The target is a DUF3718 domain-containing protein from Gammaproteobacteria.

Target sequence: MKYLSPLLLITCLAAASAQAAEPTAPGDCITLSADQQLVRNRADRDVLLRNGAQHYLVRFERSCSSAAMSPKLAFVTPGREGQLCGAGASNLRTNAQSCAIRAVDPITAEEFTRKARARQ

Starting antibody Fv, with VH and VL each numbered sequentially: VH: QVQLVQSGAEVKKPGASVKVSCKGSGYTFTKQFMHWVRQAPGQRLEWIGEIFPYIGKARYNQKFKGRVTLTVDISASTAYMELSSLRSEDTAVYYCARRDGYKTLDIWGQGTLVTVSS VL: DVVMTQSPLSLPVTPGEPASISCRSSQSLLDDDGKNLLNWYLQKPGQSPQLLIYGASNRASGVPDRFSGSGSGTDFTLKISRVEAEDVGVYYCMQSGYLPYTFGQGTKVEIK

All structures and effects on binding described here are computed predictions, not laboratory measurements.

The first candidate combines VH I55->H in CDR-H2 with VL G97->T in CDR-L3, and predicted affinity decreases. In the starting design, which serves as the template, VH I55 rests against target Q54, while VL G97 makes no stable contact. The candidate cannot be placed reliably on the target, and neither substitution can be blamed alone.

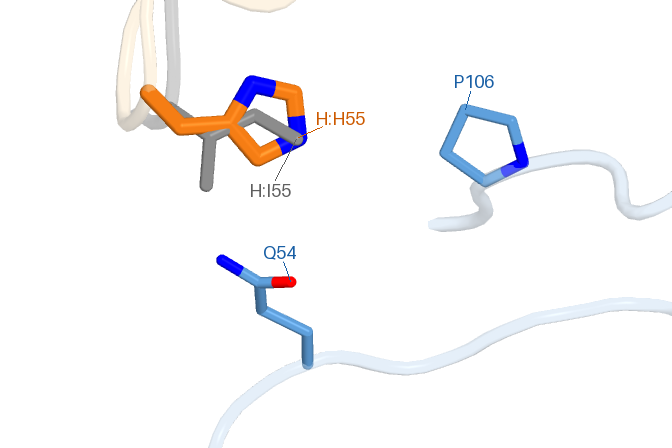
VH I55->H is overlaid on the template pose near target Q54 and P106, with the old side chain gray, the new one orange and target residues blue. The close-ups each come from a single predicted structure, whose polar contacts are dashed; the text follows the consensus of the predictions, so the two can differ.

With VH K57->G in CDR-H2, predicted binding is essentially unchanged. The lysine only grazes target C29 and I30, and glycine makes no lasting contact. The pose shifts, so that VH F52 leaves target T108 while VH Y54 meets target A53. These changes may offset one another, and the template is kept.

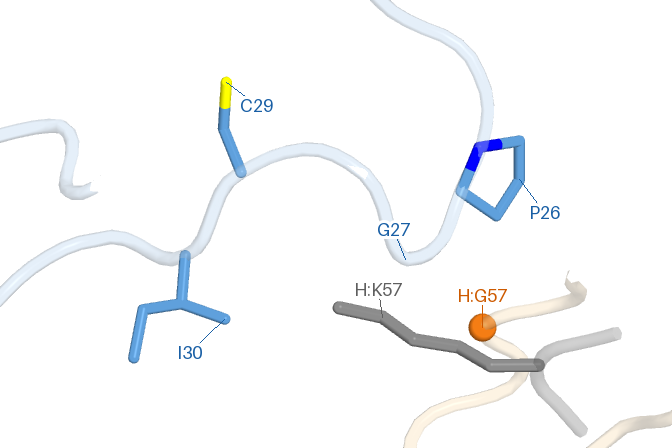
VH K57->G is shown with target P26, G27, C29 and I30.

Pairing VH K31->S in CDR-H1 with VL D32->K in CDR-L1 is predicted to diminish binding. VH K31 only brushes target T108. VL D32 hydrogen-bonds to the backbone of target R45 but lies near the like charges of target D44 and D46. Lysine might seem suited to these acidic neighbors, but no dependable pose emerges, and the contacts leave the decrease unexplained.

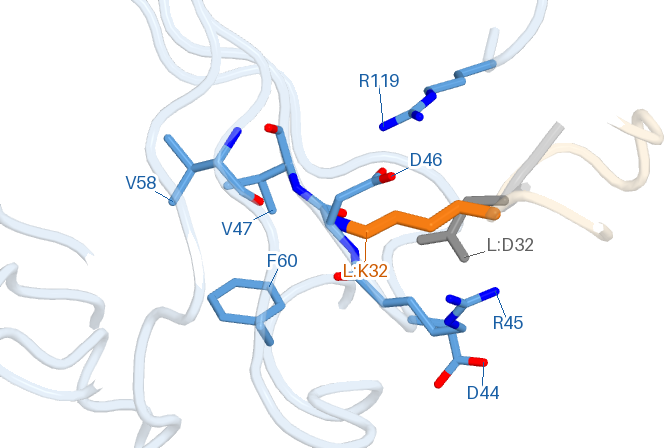
VL D32->K is overlaid on the template pose among target D44, R45, D46 and R119.

For VH Y102->G in CDR-H3, the predicted effect is negative. The tyrosine lies against target R114, and without it the placement of the antibody becomes uncertain. Glycine removes a ring well suited to arginine packing and may also loosen the loop.

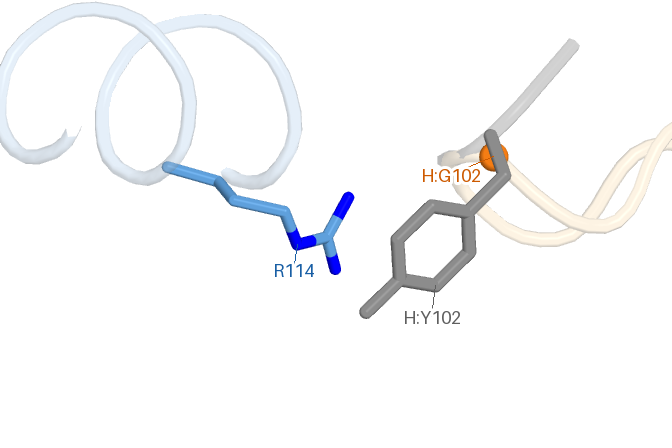
VH Y102->G is overlaid on the template pose beside target R114.

VL Y98->E in CDR-L3 is predicted to boost binding. Whereas the tyrosine has no consistent partner, glutamate forms salt bridges with target R59 and R102. Charge pairing with these basic strand residues plausibly explains the gain in this background, and the candidate becomes the template.

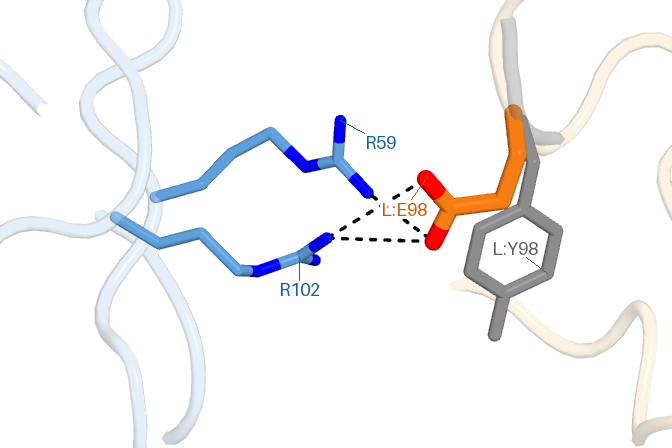
VL Y98->E is shown with target R59 and R102, the old binder overlaid on the new pose.

When VH Y54->H in CDR-H2 accompanies VL D32->Q, predicted affinity increases greatly. VH Y54 leans on target Q54, whereas the histidine only skims target A53 and Q54. At VL 32, neutral glutamine removes the like charge beside target D44 and D46, and hydrogen bonding to the target backbone extends from R45 and D46 to include R42 and D44. Elsewhere, VH K103 gains a salt bridge with target E111. The glutamine amide, which both donates and accepts hydrogen bonds, suits this loop, although the candidate does not separate the two substitutions. Both enter the template.

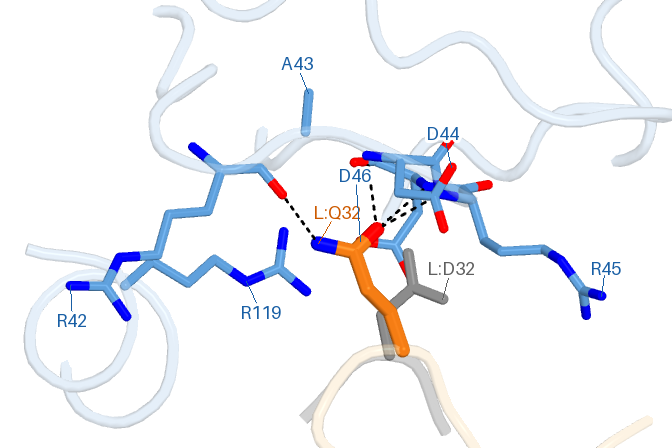
VL D32->Q is shown with target R42, D44, R45 and D46.

Predicted binding is sharply reduced by VH R99->E in CDR-H3 together with VL Q32->D. In the template, VH R99 hydrogen-bonds to the backbone of target P106, a bond that the glutamate side chain cannot donate. Aspartate presumably restores the repulsion from target D44 and D46. The new pose is unreliable, so both explanations remain inferences.

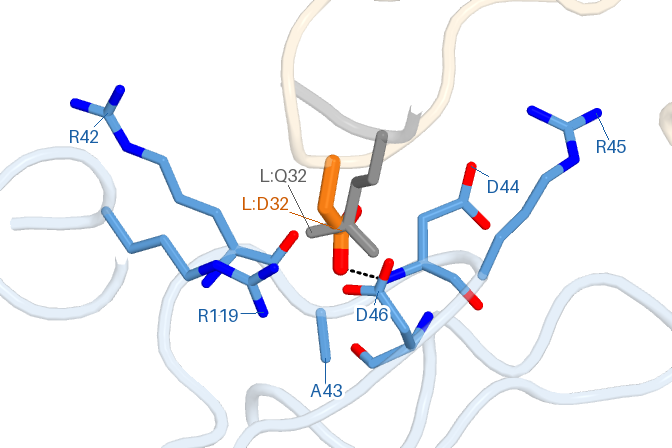
VL Q32->D is shown with target R42 to D46 and R119.

VH F33->Y in CDR-H1 has a strongly negative predicted effect. The phenylalanine nestles against target P106, I107 and T108, but the tyrosine candidate finds no well-defined position. Since only a hydroxyl is added, the site may be too tight for it or unable to satisfy a buried polar group.

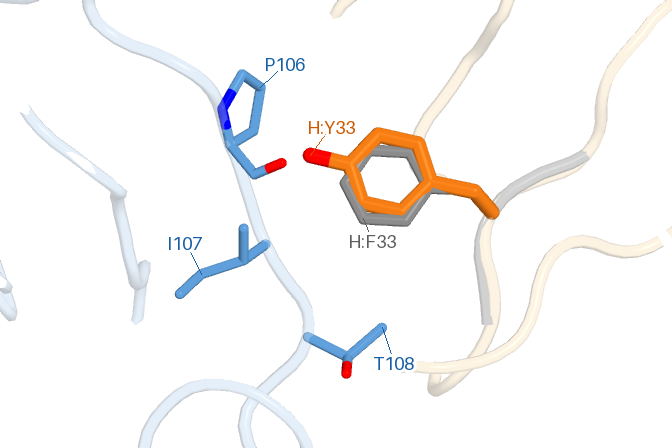
VH F33->Y is overlaid on the template pose against target P106, I107 and T108.

With VL Q32->D and VL E98->H, predicted affinity decreases steeply. The aspartate loses the hydrogen bonds that glutamine makes to the target backbone and sits against the like-charged target D46. Histidine does not maintain contact with target R59 or R102, and the bridge from VH K103 to target E111 also disappears. Any of these losses could contribute.

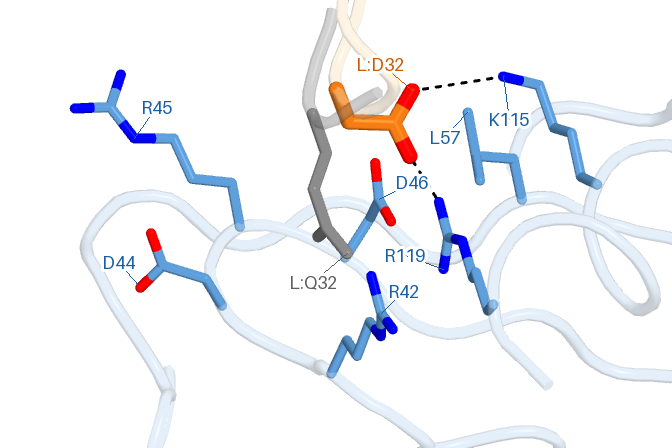
VL Q32->D is shown with target R42, D44, R45, D46 and K115.

The combination of VH F33->R and VH Y102->N is predicted to diminish binding severely. It removes the rings that cover target P106 to T108 and target R114, respectively, and yields no trustworthy pose. A flexible cation and a short amide are probably poor replacements for aromatic surfaces, though their separate costs are unknown.

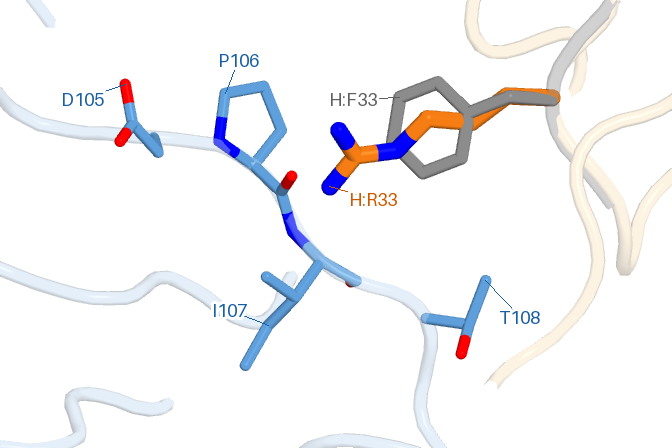
VH F33->R is overlaid on the template pose near target D105 to T108.

The reversion VL E98->Y leaves predicted binding about the same. The salt bridges to target R59 and R102 give way to glancing contacts, so the contacts alone do not explain the result. The earlier benefit of glutamate may depend on context, mattering less once VH H54 and VL Q32 are present. The template retains VL E98.

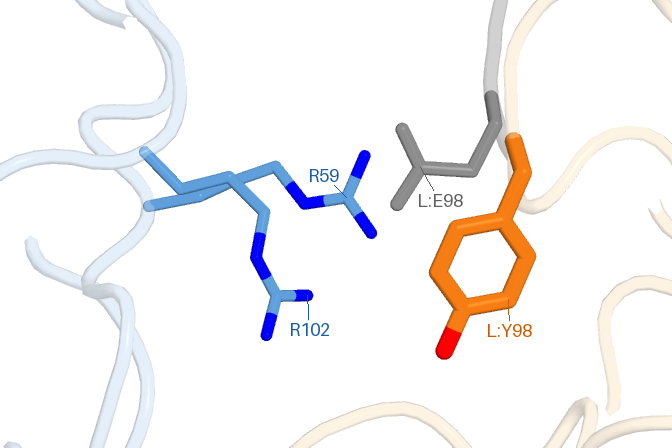
VL E98->Y is shown with target R59 and R102.

For VH R59->Y in CDR-H2 with VL Q32->Y, predicted binding is greatly reduced. VH R59 lies along target D105 and forms a salt bridge that tyrosine cannot reproduce. At VL 32, a bulky ring may fit poorly where glutamine engages the target backbone. The modelled complex is too uncertain to distinguish these possibilities.

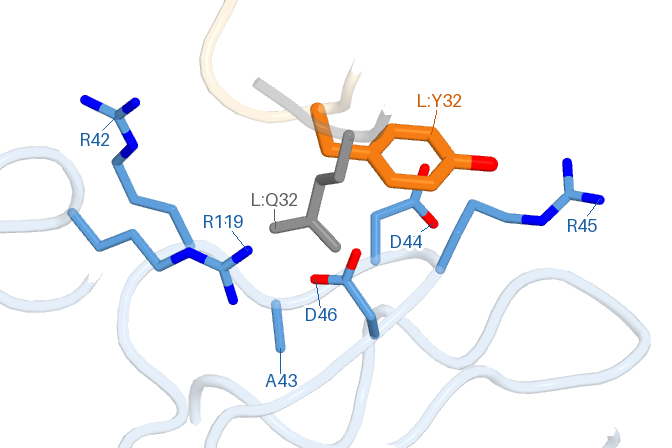
VL Q32->Y is shown with target R42 to D46 and R119.

Introducing VH F33->I with VL D33->F, the latter in CDR-L1, produces a large decrease in predicted affinity. The antibody adopts a different pose, in which VH 33 exchanges target P106 to T108 for A25. VL 33 trades its salt bridges with target K115 and R119 for contact with T31. This rearrangement suggests that one or both original residues help to fix the binding orientation.

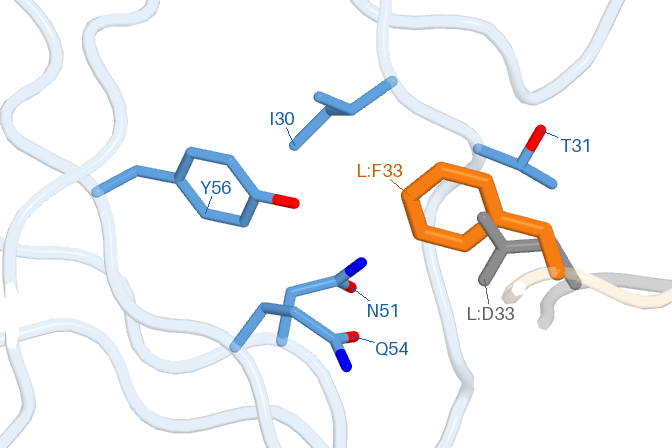
VL D33->F is shown with target I30, T31, N51, Q54 and Y56, the old binder overlaid on the new pose.

With VL K35->D in CDR-L1, predicted binding is improved. Lysine has no stable partner, whereas aspartate forms a salt bridge with target R114. The charge reversal likely complements the basic helical surface whose K115 and R119 already meet acidic residues of this loop. The substitution is carried into the template.

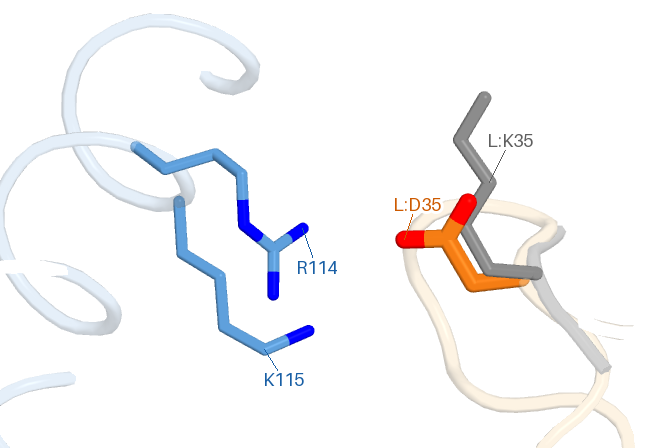
VL K35->D is shown with target R114 and K115.

The predicted effect of VH R99->M is negative. The hydrogen bond to the backbone of target P106 is lost, and methionine establishes no persistent contact in its place. A long side chain appears insufficient here without the hydrogen-bond donors of arginine.

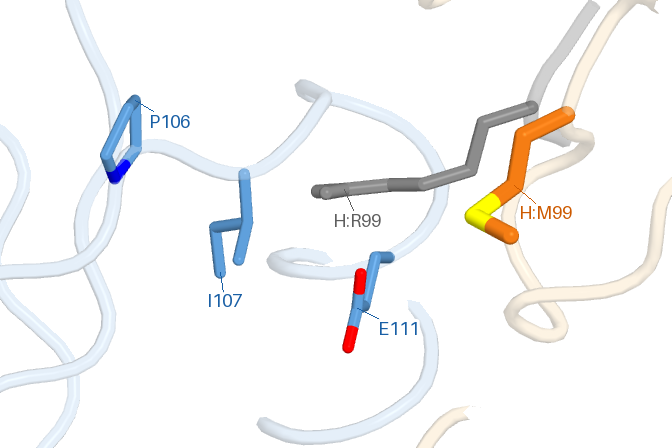
VH R99->M is shown with target P106, I107 and E111.

Predicted affinity decreases with VL Q32->H. Histidine keeps the contact with target D44 and the hydrogen bond to the backbone of R42, but loses those to the backbones of D44, R45 and D46. Neighboring VL D31 also loses its backbone hydrogen bond to target R45. Because histidine is also largely neutral, this single substitution suggests that the reach and amide group of glutamine matter beyond the absence of negative charge.

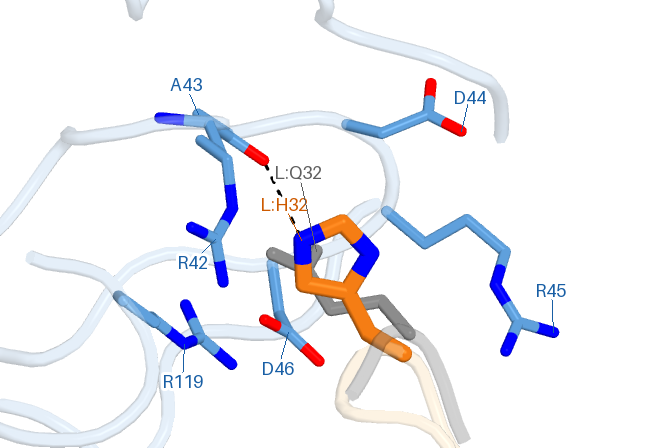
VL Q32->H is shown with target R42 to D46 and R119.

The best design overall carries VH Y54->H, VL D32->Q, VL K35->D and VL Y98->E. Its predicted binding is greatly improved over the start, and its interface is modelled with confidence.

Final sequence: VH: QVQLVQSGAEVKKPGASVKVSCKGSGYTFTKQFMHWVRQAPGQRLEWIGEIFPHIGKARYNQKFKGRVTLTVDISASTAYMELSSLRSEDTAVYYCARRDGYKTLDIWGQGTLVTVSS VL: DVVMTQSPLSLPVTPGEPASISCRSSQSLLDQDGDNLLNWYLQKPGQSPQLLIYGASNRASGVPDRFSGSGSGTDFTLKISRVEAEDVGVYYCMQSGELPYTFGQGTKVEIK

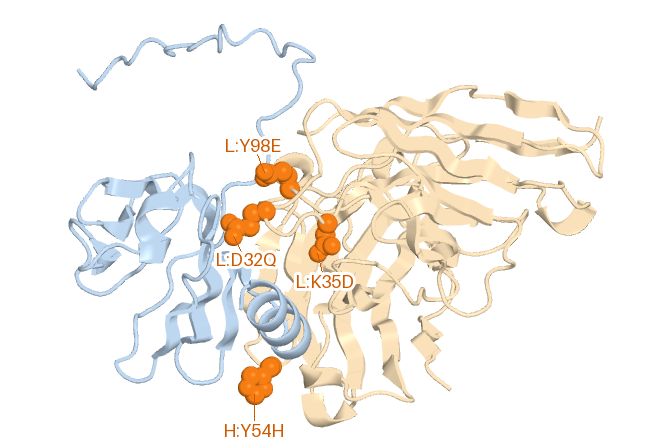
The final complex is shown with the target pale blue, the binder pale orange and the side chains that differ from the start as orange spheres.

The predictions favor a binder that meets the target loop from R42 to D46 with a neutral, flexible hydrogen-bonding side chain, and glutamine is the best residue tried at VL 32. They also favor acidic residues at VL 31, 33 and 35, facing target R114, K115 and R119. Glutamate at VL 98 complements target R59 and R102, although its benefit appears to depend on the background.

In VH, the favored interface places F33 against target P106 to T108, Y102 against target R114, and R99 within hydrogen-bonding reach of the target P106 backbone. VH R59 and K103 pair with target D105 and E111, and VH H54 and I55 meet target Q54, though their individual contributions are not isolated. The predictions argue against removing the ring at VH 102, adding even a hydroxyl to VH F33, giving up the donor group at VH 99, or placing a charge or a ring at VL 32.